# Refining a nanobody against MutT

The target was the DNA mismatch repair protein MutT from Rhizobiaceae.

Target sequence: MSSISPALITNGIAENTIFRLDRLDLTVSPDPHPLLLSHAAEISDNWAAEVAANPSLYDGQMVLHSRITLSAGAVHAVGHVVPFSTLLYWRKAKPAGGAAHLFSIPVLLSADNAVIAIKMGAHTANPGKVYCAAGSLDPEDVIDGRCDADLNMAREVLEETGLSLADAVSVGDFHALHADDYVTLFRVYRFAEDAETLVGRIGAHAADEADPEIAGVVAIRDADPARHGYAHFMPPMLAWLFEGGQTS

Starting nanobody, numbered sequentially rather than by an antibody scheme: EVQLVESGGGLVQPGRSLTLSCAASGFTVSRYLVGWYRQAPGKQRELVAAIYGGRTNYADSVKGRFTISRDNAKNSIYLQMNSLRPEDTALYYCAKFLRDPIGGGHWATPDYWGQGTQVTVSS

Co-folded model of the target and the binder:
């Protein structure tokens, strides 16, 4: 315990407390993630057990962080390209100071002030969950040793909803919150269309596949955390947005 | 309906080449991780190759000999198999992976498979 530095340094910022960013510095180190050095055997043993239960598992590459530092107005993160087996072990075993995970959320806001979210289908990894279109950072988001959070958000929105973030009429600042060694970055993209139009466009996008990943599209107009089966980061963002007067 | 239809399998001599094709319908191949698995008699199904965006991944046993590619206009993926060996004998499956947008492993497991095409490498 005492020989392991924590991966997330909060500098006193409380969990689920949203703060605005002046600076966002997402770097990717070529060095191995510390977990791959210190827990190689455990990661390998866990992966062998997981594959034995499901031989189809793919040990693909993703970005996992060794250090995320939160400070007033700033996030600095050091990521590493790791096999998925690293994340799977970390989530299961939760070794002290082992890792942190960061992703970015585009909040899609309609002209009539609804947050446009997707509801995941029954055959997906998160059945019935409601959240803004998003995904983990992966190697495609790494350019010259840095992750591009805006590029990631644009790709995920386009793939999942068919919308282009380039069409937003305004783009808010980045904000951050943290919980359980996860850091969520987000920014608000306001669109010119009302919620009904955006819902219709996303529905049409989903319908061009035989078995779409999204089961529905939800227009959210309040901060009630019980209104839908929200992903964990949604209730704090919705409270900030609707109860904090951020829709004006 | 989502369909994956493999073709191009057959009997070949060691050292020769084959190209497998997979025609996909019901989804756009460029939006997903897609790839090839194989299953030899008495063995578990194993990943051979996968492609997403500009990145490819290969099993160590085929690296340098097999090449995966994608044709977005035809909504198809291919596996070029060179320098074939008897141990490459297997039923080869095309696969589409499930997206997991928040769960970490965005493409951790396939959700759709083809029926497979047999490759037999024998003298």
């Amino acid at each position: 315990m005492s020989s392991i530095s924590p991966a997330l340094i909060t500098n006193g910022i409380a969990e689920n407390t949203i703060f605005r960013l002046d600076r966002l510095d997402l770097t990717v180190s070529p060095d191995p993630h510390p977990l791959l050095l210190s827990h190689a055997a455990e990661i390998s043993d866990n992966w062998a057990a997981e594959v034995a239960a499901n031989p189809s598992l793919y040990d693909g590459q993703m970005v996992l962080h060794s250090r995320i530092t939160l400070s007033a107005g700033a996030v600095h993160a050091v990521g590493h390209v790791v096999p998925f087996s690293t994340l799977l072990y970390w989530r299961k075993a939760k070794p002290a100071g082992g890792a942190a995970h960061l992703f970015s959320i585009p909040v899609l806001l309609s002209a009539d002030n609804a947050v446009i979210a997707i509801k995941m289908g029954a055959h997906t990894a998160n059945p019935g969950k409601v959240y803004c279109a998003a995904g983990s950072l992966d190697p495609e988001d790494v350019i010259d040793g840095r992750c591009d959070a805006d590029l990631n958000m644009a790709r995920e929105v386009l793939e999942e909803t068919g919308l282009s973030l380039a069409d937003a009429v305004s783009v808010g600042d980045f904000h951050a919150l943290h919980a359980d060694d996860y850091v969520t970055l987000f920014r608000v993209y306001r669109f010119a269309e009302d919620a009904e139009t955006l819902v219709g466009r996303i529905g049409a996008h989903a319908a061009d596949e035989a078995d779409p990943e999204i089961a529905g599209v939800v227009a959210i107009r309040d901060a009630d955390p019980a209104r839908h089966g929200y992903a964990h980061f949604m209730p704090p963002m919705l409270a900030w947005l609707f109860e904090g007067g951020q829709t004006s | 309906e989502v369909q994956l239809v493999e073709s191009g399998g057959g009997l070949v001599q060691p050292g020769r080449s084959l190209t497998l094709s997979c025609a996909a319908s019901g989804f756009t191949v460029s939006r997903y991780l897609v790839g090839w698995y194989r299953q030899a008699p008495g063995k578990q199904r194993e990943l051979v190759a996968a492609i997403y965006g500009g990145r490819t991944n290969y099993a160590d046993s085929v690296k340098g000999r097999f090449t995966i590619s994608r044709d977005n206009a035809k909504n198809s993926i291919y596996l070029q198999m060179n320098s074939l060996r008897p141990e490459d004998t297997a039923l080869y499956y095309c696969a589409k992976f499930l997206r997991d947008p928040i769960g970490g492993g965005h493409w951790a497991t396939p959700d759709y498979w083809g029926q497979g095409t047999q490759v037999t490498v024998s003298s």

The structures and effects described here are a model's predictions, plausible but unverified by experiment.

## CDR2, CDR3 and the acidic patch

In the first candidate, G53R and A108P made predicted binding stronger. Gly53 in CDR2 had only grazed the target's Glu140, whereas arginine formed salt bridges with target Asp138, Glu156 and Glu159. A long, positive side chain appeared to suit this acidic patch, despite the target's Arg155 nearby. In CDR3, Pro108 kept alanine's backbone hydrogen bond to target Tyr58 and its contact with Phe84, and also reached Leu57. Either change could have helped, and both entered the working design, the best one found so far.

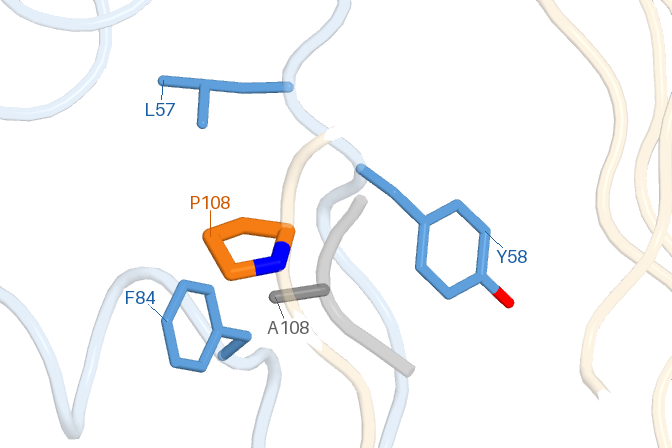
A108P with target Leu57, Tyr58 and Phe84, showing the old side chain in gray, the new one in orange and the target's residues in blue. Dashes in these pictures mark polar contacts in a single prediction; the description keeps to bonds found in a majority of the models.

With R99K and G103P, the binder was predicted to hold the target far more loosely. In CDR3, Arg99 had formed salt bridges with target Glu159 and Glu160, and the backbone of Gly103 had hydrogen-bonded to target Arg91. Lysine is shorter than arginine and proline restricts the backbone, but the candidate could not be placed reliably on the target, so the cause remained uncertain.

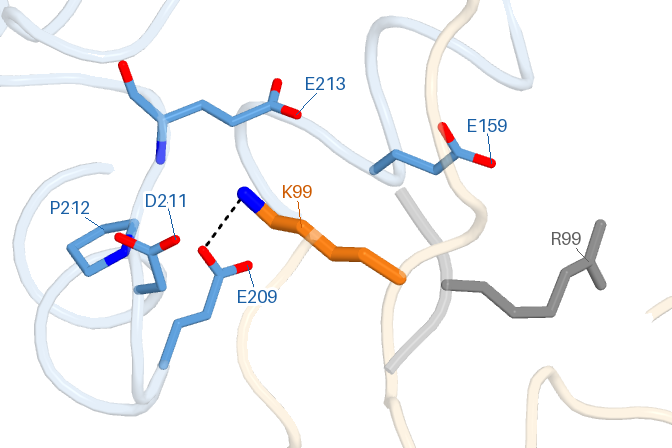
R99K near target Glu159, Glu209 and Glu213, with the old binder laid onto the new pose.

The variant with R53S and W107R was expected to bind far more weakly than the working design. Ser53 hydrogen-bonded to target Glu140 but gave up arginine's salt bridges, and the binder's Arg55 lost its own to target Asp138. In CDR3, Arg107 rested against target Ala125, as tryptophan had. Lost charge pairing was the more visible explanation, although the new charge at 107 may also have cost something.

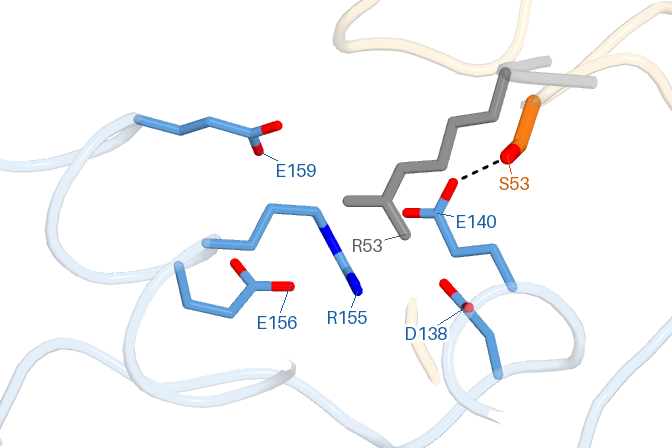
R53S among target Asp138, Glu140, Arg155, Glu156 and Glu159.

## The flanks of CDR3 and the edge of CDR1

Bearing G103Q and Y112K, the binder had about the same predicted strength, and neither change was kept. Gln103 hydrogen-bonded to target Arg91 through its side chain, where glycine had used its backbone. At the end of CDR3, Lys112 replaced tyrosine's hydrogen bond to target Asp211 with a salt bridge. Each position thus kept its partner by different chemistry, which may explain the even result.

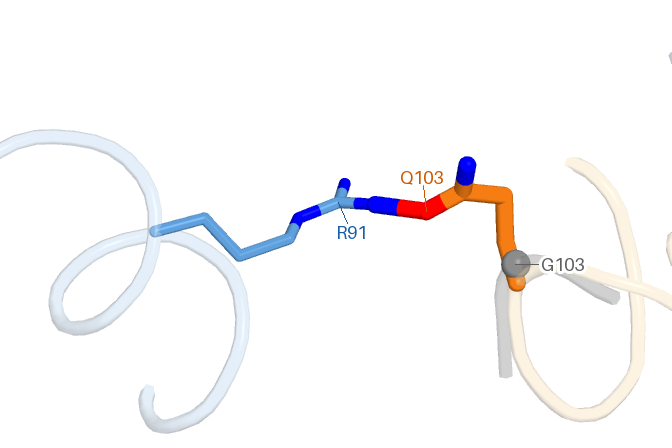
G103Q beside target Arg91.

When the binder took on H106Y and D111N in CDR3, its modelled engagement with the target was enhanced. His106 had made no lasting contact. Tyr106 lay against target Tyr58, Gly60 and Phe84 and hydrogen-bonded to the backbone of Tyr58 and Gly60, putting both its ring and its hydroxyl to use. Asp111 had only brushed target His123, and Asn111 had no steady partner. The tyrosine therefore seemed the likelier contributor, though removing a negative charge could also have helped against so acidic a site. Both changes were carried forward.

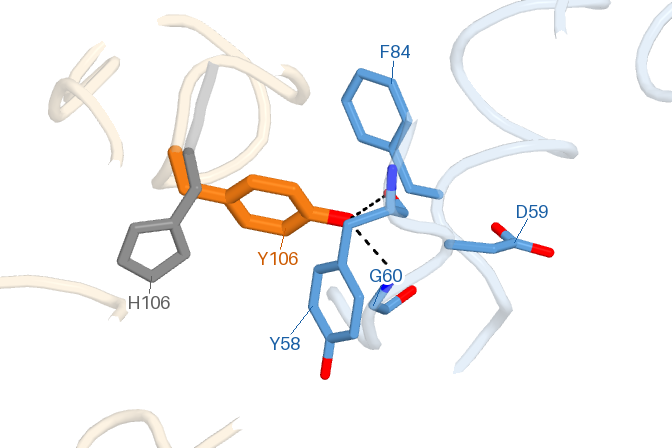
H106Y with target Tyr58, Asp59, Gly60 and Phe84.

Introducing F27M, T28L and Y112N gave far looser computed binding. In CDR1, Phe27 and Thr28 had been at the fringe of target Glu209, and their replacements found no stable contact. Tyr112 had both leaned on and hydrogen-bonded to target Asp211, which the shorter asparagine scarcely reached. The binder's Arg53 and Arg55 also lost salt bridges to target Glu156 and Asp138, respectively. Lost reach at 112 was a plausible cause, but so was a disturbed CDR1.

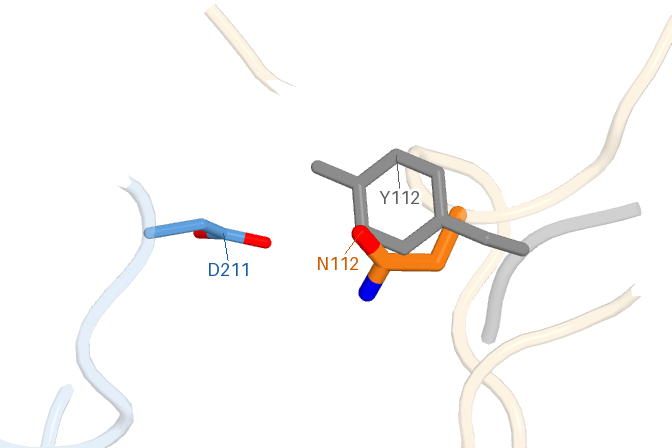
Y112N beside target Asp211.

Together, T109F and P110F made predicted binding far weaker. In CDR3, Thr109 had sat against target Leu57 and Pro110 against target Ser56. Both phenylalanines only skimmed Ser56, with Phe110 also grazing target Tyr58. Elsewhere, the binder's Gly26 and Pro101 lost backbone hydrogen bonds to target Ala210 and Ser136, respectively. Adjacent bulky rings may have fitted poorly here, and a new salt bridge from binder Lys96 to target Glu213 evidently did not compensate.

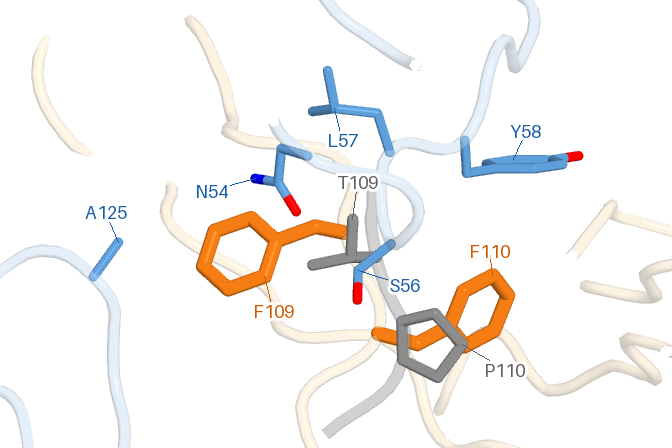
T109F and P110F near target Ser56, Leu57 and Tyr58.

## The middle of CDR3 and the aromatic pocket

With F97G, G104P and P110F, the binder was predicted to hold the target more tightly. Gly104 had made only glancing contacts, but in a shifted pose Pro104 settled against target Phe103, Tyr182 and Phe233, an aromatic pocket suited to its nonpolar ring. Gly97 gave up phenylalanine's contact with target Tyr58. Phe110 kept proline's contact with target Ser56 and added backbone hydrogen bonding, perhaps helped by the amide hydrogen that proline lacks. Since P110F had also appeared in the preceding candidate, its value probably depended on the accompanying changes. All three joined the working design.

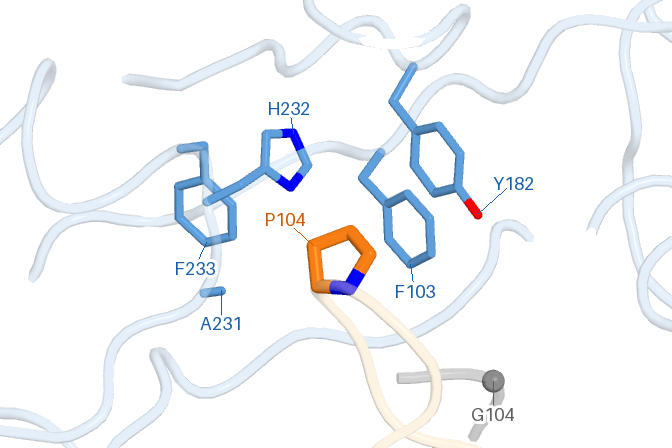
G104P with target Phe103, Tyr182, His232 and Phe233, the old binder overlaid on the new pose.

The variant with P104G and W107Y was expected to bind more weakly than this new working design. Returning to glycine removed the contacts between position 104 and the pocket. Trp107 had by then spread across target Tyr58, Gly60, Gln61, Met62 and Phe84, hydrogen-bonding to the backbone of Tyr58. Tyr107 lost that bond and lay against target Leu57, Phe84 and Leu88. The result was consistent with a useful Pro104, without isolating it.

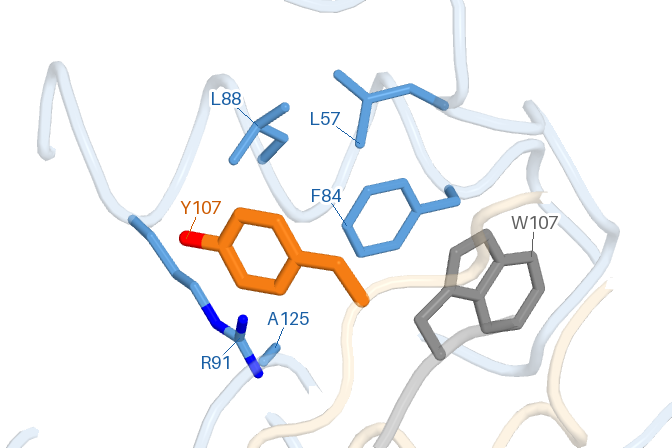
W107Y near target Leu57, Phe84 and Leu88, the old binder overlaid on the new pose.

Bearing Y52I, G105Q and T109N, the binder bound less strongly in the model. In CDR2, Tyr52 had rested on target Tyr58, which isoleucine hardly met. In CDR3, Gln105 brushed target Arg91, Ala125 and Asn126, where glycine had no steady partner, and Asn109 fitted more closely against target Ser56 and Leu57 than threonine had. The pose shifted, and framework residues Tyr37 and Gln44 lost packing against target Pro55 and Ala52, respectively. These mixed gains and losses pointed to no single cause.

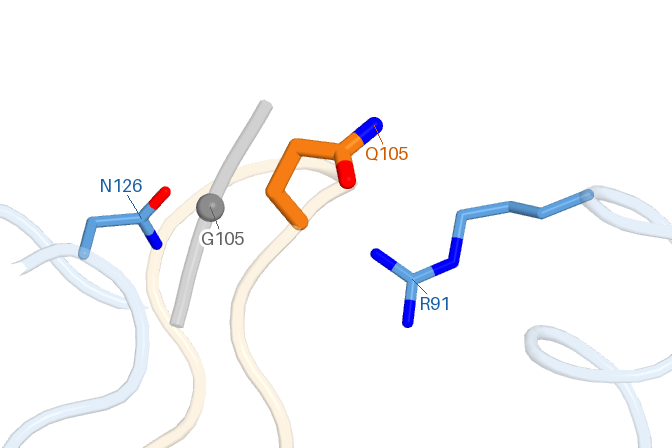
G105Q near target Arg91 and Asn126, with the old binder laid onto the new pose.

## Around the target's Tyr58, Arg91 and Ser136

When the binder took on L33W and G103A, its predicted engagement was severely impaired. Leu33 in CDR1 had nestled against target Tyr58, while Gly103 lay just within reach of target Arg91. Tryptophan may have been too large, or alanine may have hindered a backbone turn, but no dependable structure emerged to support either idea.

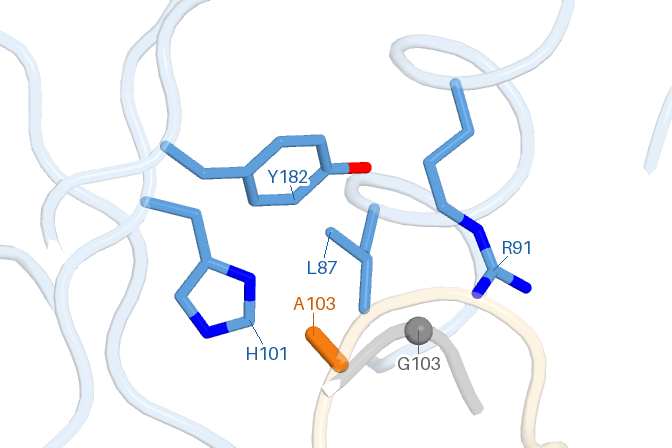
G103A with target Leu87, Arg91, His101 and Tyr182.

Introducing P101G and W107I gave tighter computed binding. Pro101 had contacted target Met120 and Tyr131, whereas Gly101 hydrogen-bonded through its backbone to both the backbone and the side chain of target Ser136. Ile107 surrendered tryptophan's broad contacts and only grazed target Leu57, Phe84, Arg91 and Ala125. The pose shifted, bringing binder Leu47 onto target Tyr58, binder Ile102 onto target Phe103, and binder Arg99 into a salt bridge with target Glu209. A slimmer, more flexible CDR3 may have seated better as a whole. Both changes were kept.

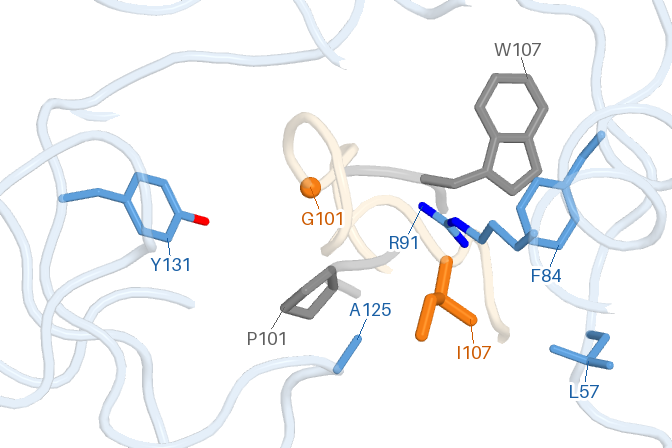
W107I and P101G with target Leu57, Phe84, Arg91, Ala125 and Tyr131, the old binder overlaid on the new pose.

The pair G26W and I107Y made predicted binding weaker. In CDR1, Trp26 lost glycine's backbone hydrogen bond to target Ala210 and only skimmed that residue and Asp208. Tyr107 met target Phe84 and Ala125 more fully than isoleucine had, but the recently gained contacts of binder Leu47 and Arg99 disappeared, as did the bond between Gly101 and the backbone of target Ser136. Added bulk at either position may have unsettled the fit.

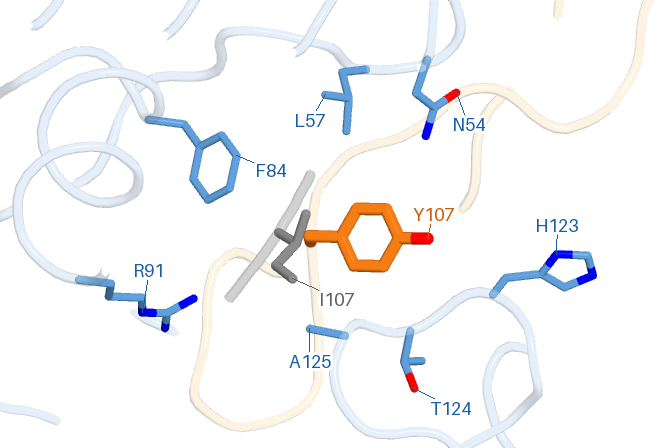
I107Y near target Leu57, Phe84, Arg91 and Ala125.

With L33Q and G103A, the binder was predicted to hold the target far more loosely. Gln33 still lay against target Tyr58, though it offered a more polar surface than leucine. Ala103 lost glycine's backbone hydrogen bond to target Arg91 and merely brushed Asn126. Next along the loop, Pro104 lost its bond to target Arg91 and its contact with Tyr182, and Gly105 lost its bond to target Asn126. This suggested a distorted turn. However, G103A had always come with a change at 33, and an earlier working design had tolerated Gln103, so glycine was not shown to be essential.

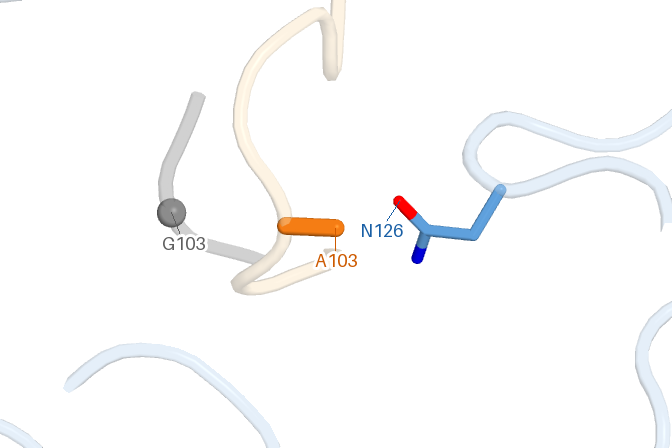
G103A beside target Asn126, with the old binder laid onto the new pose.

## The whole interface

The best design overall carried G53R, F97G, P101G, G104P, H106Y, W107I, A108P, P110F and D111N. It was predicted to bind far better than the starting nanobody, and its interface was modelled with confidence.

Final sequence: EVQLVESGGGLVQPGRSLTLSCAASGFTVSRYLVGWYRQAPGKQRELVAAIYRGRTNYADSVKGRFTISRDNAKNSIYLQMNSLRPEDTALYYCAKGLRDGIGPGYIPTFNYWGQGTQVTVSS

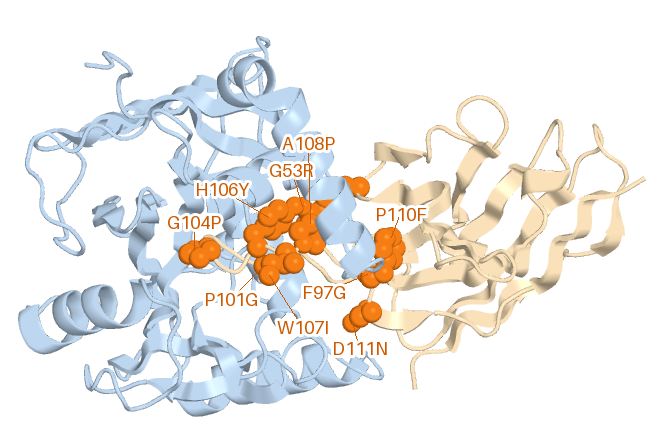
The final complex, with the target in pale blue, the binder in pale orange and the side chains that differ from the start as orange spheres.

Because changes were always tried in groups, preferences at single positions remained inferences. The predictions favored long, positive side chains facing the target's acids: binder Arg53 and Arg55 at the patch around Asp138, and binder Arg31 and Arg99 at Glu209. They also favored nonpolar surfaces against the target's aromatic residues. The binder's Leu33, Leu47, Pro108 and Phe110 gathered around target Tyr58, Ile102 and Pro104 occupied the aromatic pocket, and the ring of Tyr106 lay against target Met62 and Phe84. Binder position 112 seemed to need the length and polarity to engage target Asp211, which tyrosine or lysine supplied.

Backbone hydrogen bonds completed the favored interface, with binder Gly26, Gly101, Gly103 and Gly105 meeting target Ala210, Ser136, Arg91 and Asn126, respectively. The predictions disfavored combinations that shortened the binder's Arg53, Arg99 or Tyr112, replaced Leu33, put alanine or proline at 103, set tryptophan at 26 or tyrosine at 107, or placed phenylalanine at both 109 and 110.